# A nanobody against the helices and loops of an anti-sigma factor antagonist

How does a binder cover an oily surface while also satisfying the polar groups scattered around it? That was the problem posed by this site on an anti-sigma factor antagonist from Phycisphaerae, where helices bearing valine, leucine and phenylalanine lay beside serines, an aspartate and exposed backbone.

The target sequence was: MQNPAKGLRISSAVREGGPVVRVSGEVDLRTSPQMRDALLRVAGKTPKRLIVDLSDVSYMDSSGVGTLVEIKRLVERSGGRLVLVGLQPRVRSVFEVTQLDRFFDIAKDINDATHL

The starting nanobody was: QVQLVESGGGLVQTGDSLRLSCAASGRTLSGYLVGWFRQAPGKERELVAAILWIIGKTYYADFAKGRFTISRDNAKNMLYLRMSSLKPEDTAVYYCAAGTGLLFIKDPSKVDYWGQGTQVTVSS

Computed backbone of the complex, before any changes:
Amino acid sequence: MQNPAKGLRISSAVREGGPVVRVSGEVDLRTSPQMRDALLRVAGKTPKRLIVDLSDVSYMDSSGVGTLVEIKRLVERSGGRLVLVGLQPRVRSVFEVTQLDRFFDIAKDINDATHL
Amino acid sequence: QVQLVESGGGLVQTGDSLRLSCAASGRTLSGYLVGWFRQAPGKERELVAAILWIIGKTYYADFAKGRFTISRDNAKNMLYLRMSSLKPEDTAVYYCAAGTGLLFIKDPSKVDYWGQGTQVTVSS
Repeated sequence: MQNPAKGLRISSAVREGGPVVRVSGEVDLRTSPQMRDALLRVAGKTPKRLIVDLSDVSYMDSSGVGTLVEIKRLVERSGGRLVLVGLQPRVRSVFEVTQLDRFFDIAKDINDATHL
Repeated sequence: QVQLVESGGGLVQTGDSLRLSCAASGRTLSGYLVGWFRQAPGKERELVAAILWIIGKTYYADFAKGRFTISRDNAKNMLYLRMSSLKPEDTAVYYCAAGTGLLFIKDPSKVDYWGQGTQVTVSS
């Protein structure tokens, strides 16, 4: 699937543990609106768990983090939970250095996320 | 485009406190790291403190911990740096900075926008 904006491709599916939104590419100031719109559509259905699969995201900046924070707040306001899965080593390292790994619920993969 | 304008610098004595302000305009800061760097004569620009705007998480250089406090006023789009127990080695031009690269806190080349700077001079 080609990313229509800047190499960002987004798909979603409902699985046993709830909706999963998969994001592929680089998330930055120019692409994060696309991710935001996709996540808002799913979050608007007030799921008890929204899983964001970042396993194909090679880069994320603070605009992408800002989007995830916004969605986290929205889902939690409706009583749900946002879970991030599949952080690539580069993104995981930056999350750890900035201590963002303590702010988000993060699981290794979708299977682990379904038990949170 | 983000525009950053610093104010509040000046000449103070060792031990004094000073509050720097940075007015941001052009767009919302919710997707940004925003912070303060300083540059003393003959030295490279170095991080003082930063804040991840949307959640308010702060990051401090070691020399600033316990003496300096970064804060923000989201409604006014203002960033602040309160500096206390000032020392002559704090003498520098202080710059407001903003960017979206998370490595901003380790590398000034990741800053997207700089203010013009405000001079802080601490006399002995």

Numbering runs sequentially along each chain, not by an antibody scheme. All structures and outcomes here were computed from models of the complex, and none was measured. Each variant was built on, and compared with, the best design up to that point, which I will call the reference.

## CDR2 and the target's helices

We began with Y59D. The binder's Tyr59, in CDR2, lay against target Thr98 and hydrogen-bonded to its backbone. In our computational screen, Y59D was predicted to weaken binding greatly. Aspartate found no lasting partner, and binder Leu103 and Lys106 lost target Val94 and Val97, respectively. A short carboxylate probably could replace neither the ring's surface nor the reach of its hydroxyl.

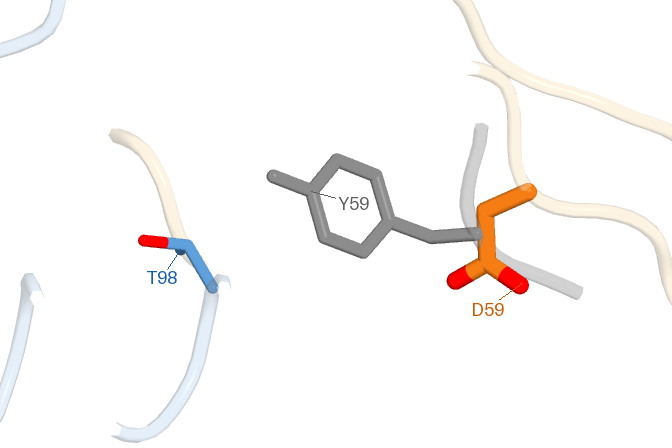
Y59D beside target Thr98, with the old side chain gray, the new one orange and the target's residues blue, as in all close-ups. Each close-up shows one of several predicted models, with close polar atoms joined by dashes; the text goes by what most predictions agree on, which may be fewer bonds.

I54L changed a CDR2 isoleucine that rested on target Gly66 and Val69, its backbone hydrogen-bonded to target Arg73. This variant was expected to bind far worse. Leucine kept only Gly66, and although new contacts appeared elsewhere, those with target Val94 and Val97 disappeared. The two side chains are isomers, so the position of the branch presumably mattered against this helix.

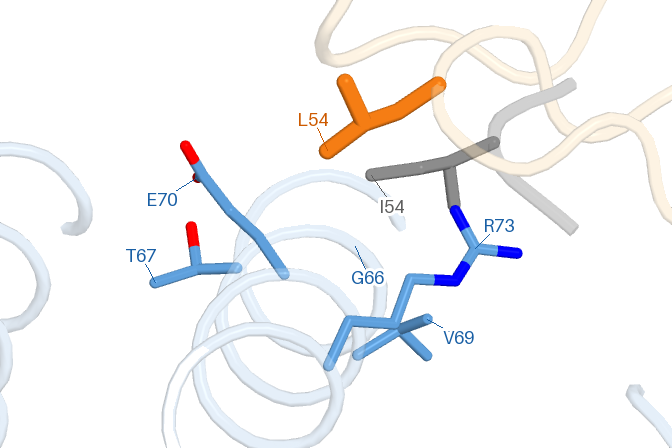
I54L with target Gly66, Thr67, Val69, Glu70 and Arg73.

L33H/K57Y/Y59T altered the binder's Leu33, which grazed target Ser62, its Lys57, which packed and hydrogen-bonded with target Gln99, and its Tyr59, on target Thr98. The predicted effect was a large reduction in binding. No reliable complex emerged. Losing the tyrosine again was a plausible cause, but the edits could not be separated.

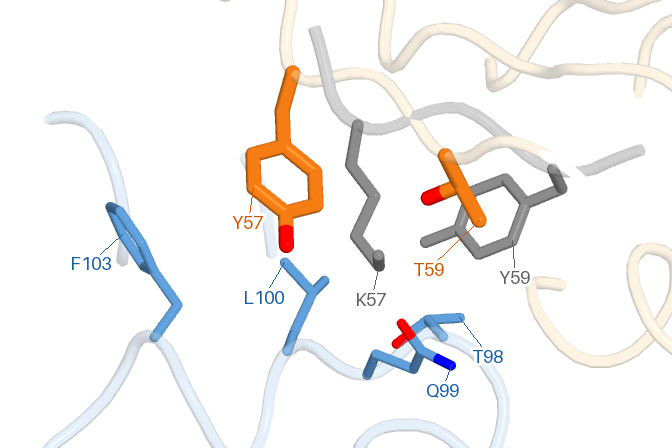
K57Y and Y59T with target Thr98, Gln99, Leu100 and Phe103.

## The loops around target Ser62

G99L added a side chain in CDR3, where glycine only brushed target Ser62. Predicted affinity declined from the reference. Leucine made no more of Ser62, while binder Leu102 lost target Asp61 and binder Lys106 lost target Val97. Perhaps the loop needed glycine's small size or backbone freedom.

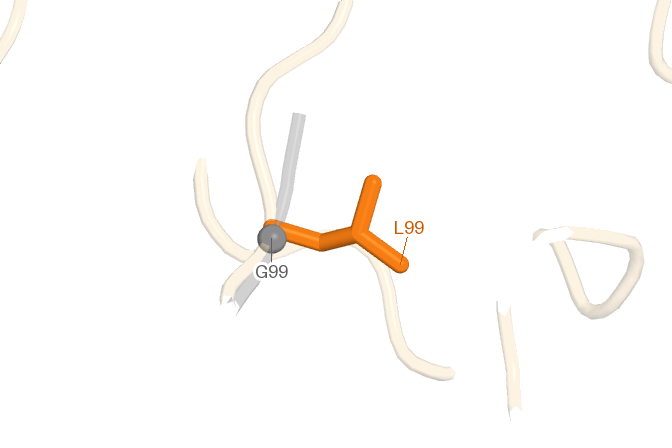
G99L, with no target residue close enough to be drawn.

G31A changed a CDR1 glycine whose backbone hydrogen-bonded to target Ser62 and Ser63. The edit was predicted to strengthen binding, and this variant became the reference. Alanine preserved those bonds and also packed against Ser63. Its methyl group apparently filled a little free space without displacing the backbone.

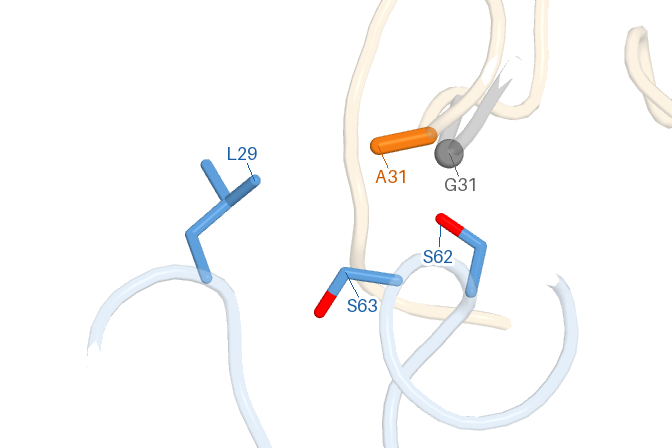
G31A with target Leu29, Ser62 and Ser63.

G99L/T100I/L103V edited CDR3 alone. Binder Gly99 lay at the edge of target Ser62, binder Thr100 hydrogen-bonded to target Asp61 and Ser62, and binder Leu103 touched target Val94. The variant was predicted to bind much worse, and the model could not place it with confidence. Isoleucine lacks threonine's hydroxyl, but G99L had already been unfavorable alone, so the blame stayed unassigned.

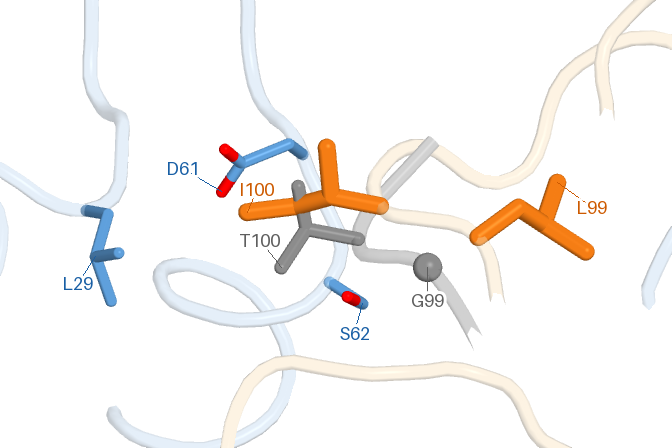
T100I and G99L with target Leu29, Asp61 and Ser62.

## The nonpolar face and its borders

L103I moved a branch on the CDR3 residue that met target Val94. Relative to the reference, this reduced predicted binding. Isoleucine had no persistent contact with the target, suggesting that leucine, which branches farther from the backbone, reached Val94 more easily.

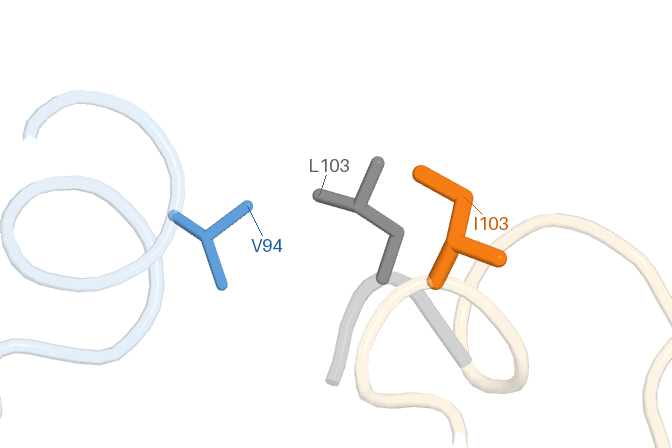
L103I with target Val94.

L52V shortened a CDR2 leucine that lay only lightly against target Ser62, Val65 and Leu100. Predicted affinity fell steeply, and the binding orientation became uncertain. Such faint contacts did not explain so large a loss. Leucine may have been supporting the binder's own loops.

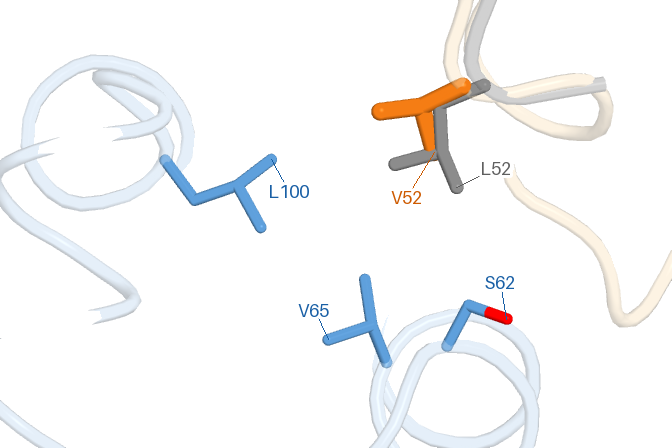
L52V with target Ser62, Val65 and Leu100.

Y32S removed a CDR1 ring that skimmed target Leu29 and Ser62. Our screen predicted weaker binding. Serine still brushed Ser62, but the neighboring binder Ala31 lost its backbone hydrogen bond to target Ser63. The tyrosine may therefore have helped hold CDR1 in position.

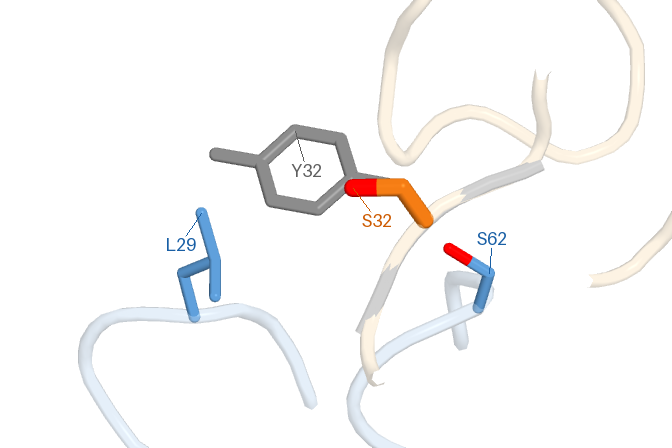
Y32S with target Leu29 and Ser62.

L103G took away the binder side chain that rested on target Val94. This variant was predicted to bind less well, and glycine maintained no contact with the target. Together with the isoleucine result, that suggested both a side chain and the appropriate shape were needed to reach the valine.

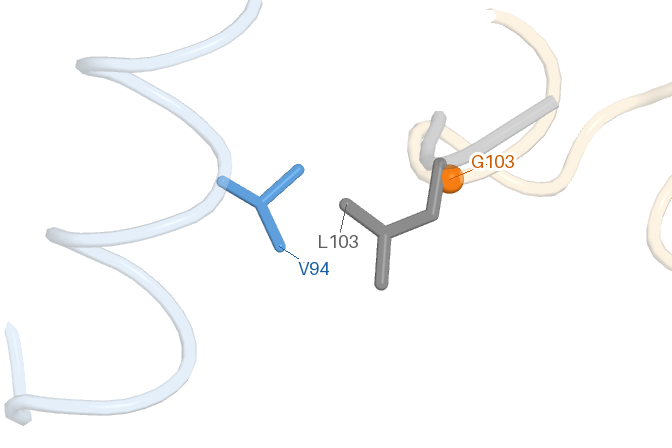
L103G with target Val94.

L52W/I55Y/I105M put aromatic rings in place of binder Leu52, near target Ser62, Val65 and Leu100, and binder Ile55, on target Val69 and Phe103. It also replaced binder Ile105, on target Val97. The computed effect on binding was a severe reduction, with no dependable arrangement of the complex. Crowding in CDR2 was a reasonable guess, although no edit was isolated.

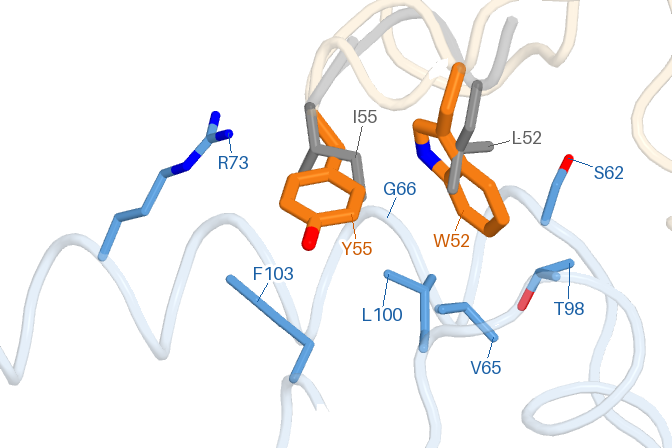
I55Y and L52W with target Ser62, Val65, Gly66, Arg73, Thr98, Leu100 and Phe103.

In I55T/L102V/K106N, binder Ile55 had covered target Val69 and Phe103, and binder Lys106 had met target Val97. Binder Leu102, in CDR3, had spanned target Asp61, Ser62, Val94, Thr98 and Leu100. Predicted affinity dropped far below the reference. Threonine lost Phe103, valine gained Val97 but gave up Asp61 and Leu100, and asparagine held nothing steadily. Together, the smaller side chains probably left too much nonpolar surface uncovered.

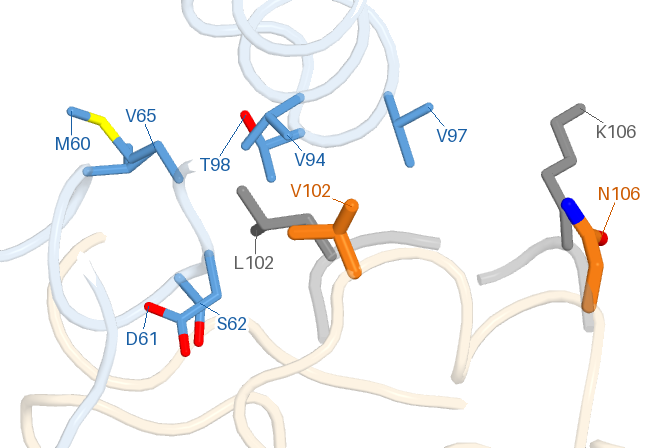
L102V and K106N with target Met60, Asp61, Ser62, Val65, Val94, Val97 and Thr98.

## From target Tyr59 across to Phe103

G101D introduced a charge in CDR3, where glycine lay just within reach of the target's own Tyr59. The edit was predicted to strengthen binding, and it joined G31A in the reference. Aspartate hydrogen-bonded to that tyrosine. A phenolic hydroxyl is a good donor to a carboxylate, which likely explained the gain despite the nearby target Asp61.

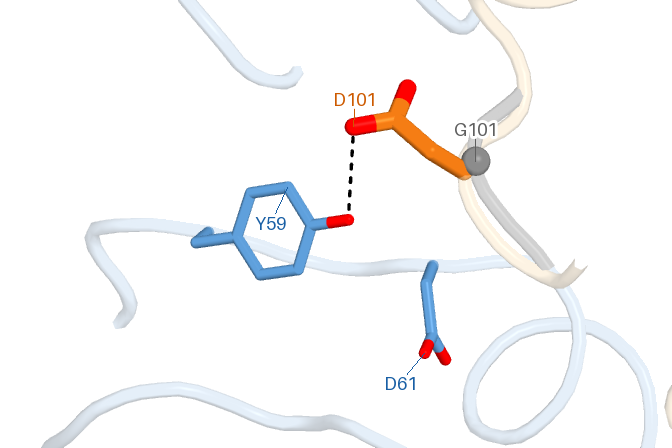
G101D with target Tyr59 and Asp61.

I54G/Y59Q/D101S replaced binder Ile54, on target Gly66 and Val69, binder Tyr59, on target Thr98, and binder Asp101, bonded to target Tyr59. This variant was expected to bind far worse. Glycine lost touch with the target, glutamine bonded to the backbone of target Val97 instead, and serine merely grazed the tyrosine. Binder Leu103 also left target Val94. New packing by binder Leu52, Lys57 and Leu102 apparently could not offset the combined losses.

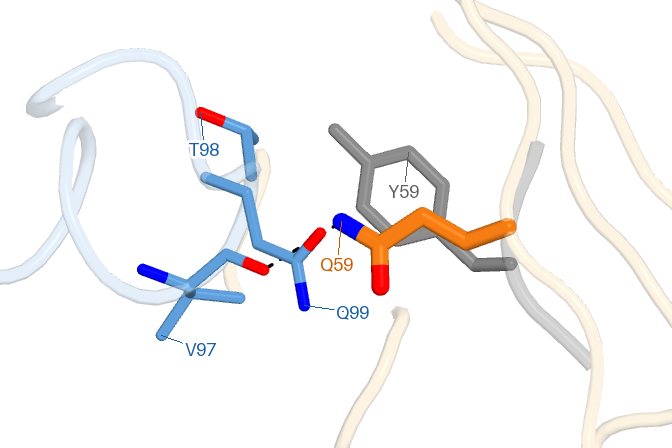
Y59Q with target Val97, Thr98 and Gln99.

I55L/K106R/P108A changed binder Ile55, on target Val69 and Phe103, binder Lys106, on target Val97, and binder Pro108, a CDR3 residue without a regular target partner. Modelled binding improved, and all three edits entered the reference. Leucine and arginine kept their predecessors' partners, and alanine stayed clear of the target. The contacts thus did not explain the gain, and no single edit could be credited.

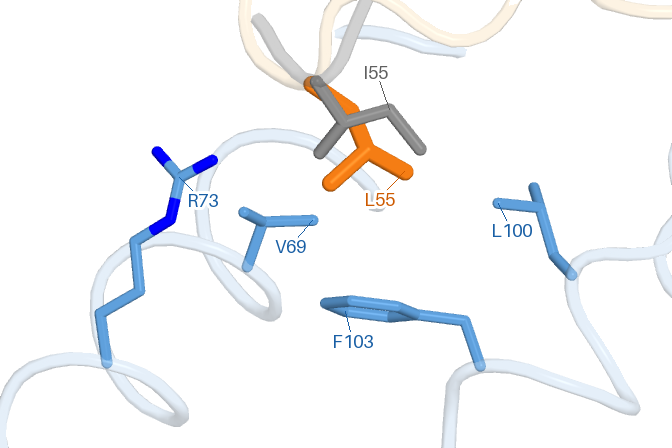
I55L with target Val69, Arg73, Leu100 and Phe103.

Y32I/L55I/Y59P altered binder Tyr32, close to target Leu29 and Ser62, binder Leu55, on target Val69 and Phe103, and binder Tyr59, on target Thr98. Predicted affinity declined sharply. The nanobody shifted, with Ile55 moving to target Thr98 and Leu100 and neither Ile32 nor Pro59 engaged. Binder Asp101 gained a salt bridge to target Arg90, but binder Ala31 lost target Ser62 and Ser63. Since Ile55 had served in earlier references, the missing tyrosines were the likelier suspects.

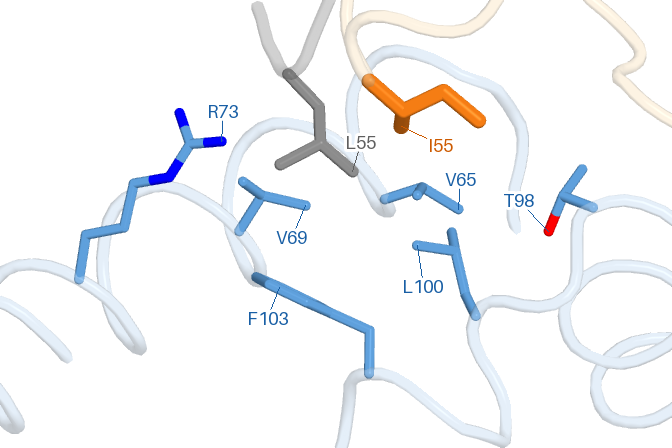
L55I with target Val65, Val69, Arg73, Thr98, Leu100 and Phe103.

## CDR3 beside target Asp61

L102F enlarged the binder residue then lying against target Asp61, Ser62, Val94 and Thr98. It was predicted to leave binding about unchanged, so the reference kept leucine. The ring retained those partners and added target Val65 and Leu100, but binder Leu103 and Arg106 lost target Val94 and Val97. The gains and losses seemed to cancel.

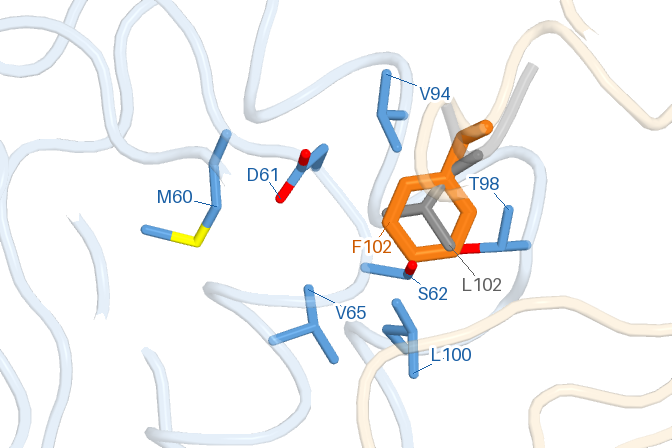
L102F with target Met60, Asp61, Ser62, Val65, Val94, Thr98 and Leu100.

T100E replaced the binder threonine that packed against target Leu29 and Asp61, hydrogen-bonded to Asp61 and bonded through its backbone to target Ser62. The variant was predicted to bind much worse. Glutamate lost these interactions and placed its negative charge near Asp61. Binder Ala31 and Asp101 lost their bonds to target Ser63 and Tyr59, and binder Ile54 left target Gly66. Repulsion likely compounded the loss of the hydroxyl, outweighing some new CDR3 packing.

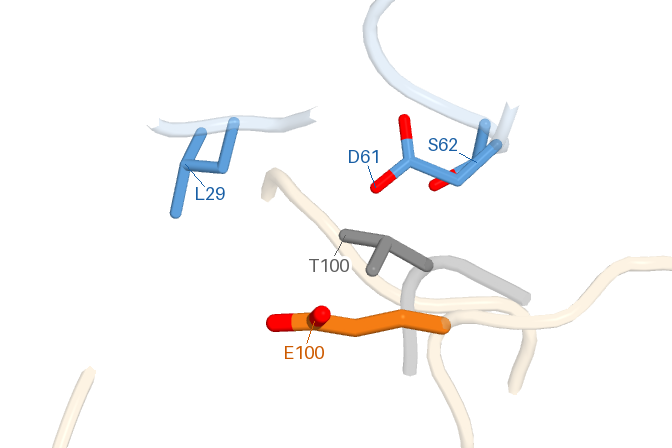
T100E with target Leu29, Asp61 and Ser62.

## What this target wants

The best design overall carried G31A, I55L, G101D, K106R and P108A. It was predicted to bind far better than the starting nanobody, with a confidently modelled interface.

Its sequence was: QVQLVESGGGLVQTGDSLRLSCAASGRTLSAYLVGWFRQAPGKERELVAAILWILGKTYYADFAKGRFTISRDNAKNMLYLRMSSLKPEDTAVYYCAAGTDLLFIRDASKVDYWGQGTQVTVSS

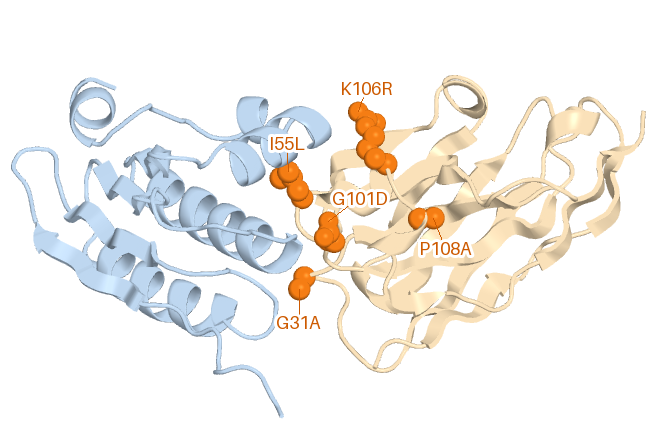
The whole final complex, with the target pale blue, the binder pale orange and the side chains that differ from the start as orange spheres.

At the polar part of the site, the predictions favored precisely placed hydrogen bonds. Binder Ala31 offered its backbone to target Ser62 and Ser63, with a methyl against the latter. Binder Thr100 supplied a small hydroxyl-bearing side chain beside target Asp61, and binder Asp101 a carboxylate for target Tyr59. Across the interface, the binder's Tyr59 provided a ring and a hydrogen bond at target Thr98. Binder Lys57 met target Gln99, though it was never tested alone.

On the nonpolar face, the predictions favored aliphatic side chains of particular shapes: binder Ile54 over target Gly66, Leu52 by target Leu100 and Leu103 on target Val94. Binder position 102 accepted leucine or phenylalanine. Binder Leu55 covered target Val69 and Phe103, and binder Ile105 and Arg106 covered target Val97, although their separate contributions remained unknown.

The predictions argued against a negative charge at binder position 100 or 59, a leucine in place of Gly99, and trimming Tyr32 or Leu52, however faint their contacts looked. They also warned against treating leucine and isoleucine as interchangeable: at binder positions 54 and 103, moving a single branch lowered the expected binding.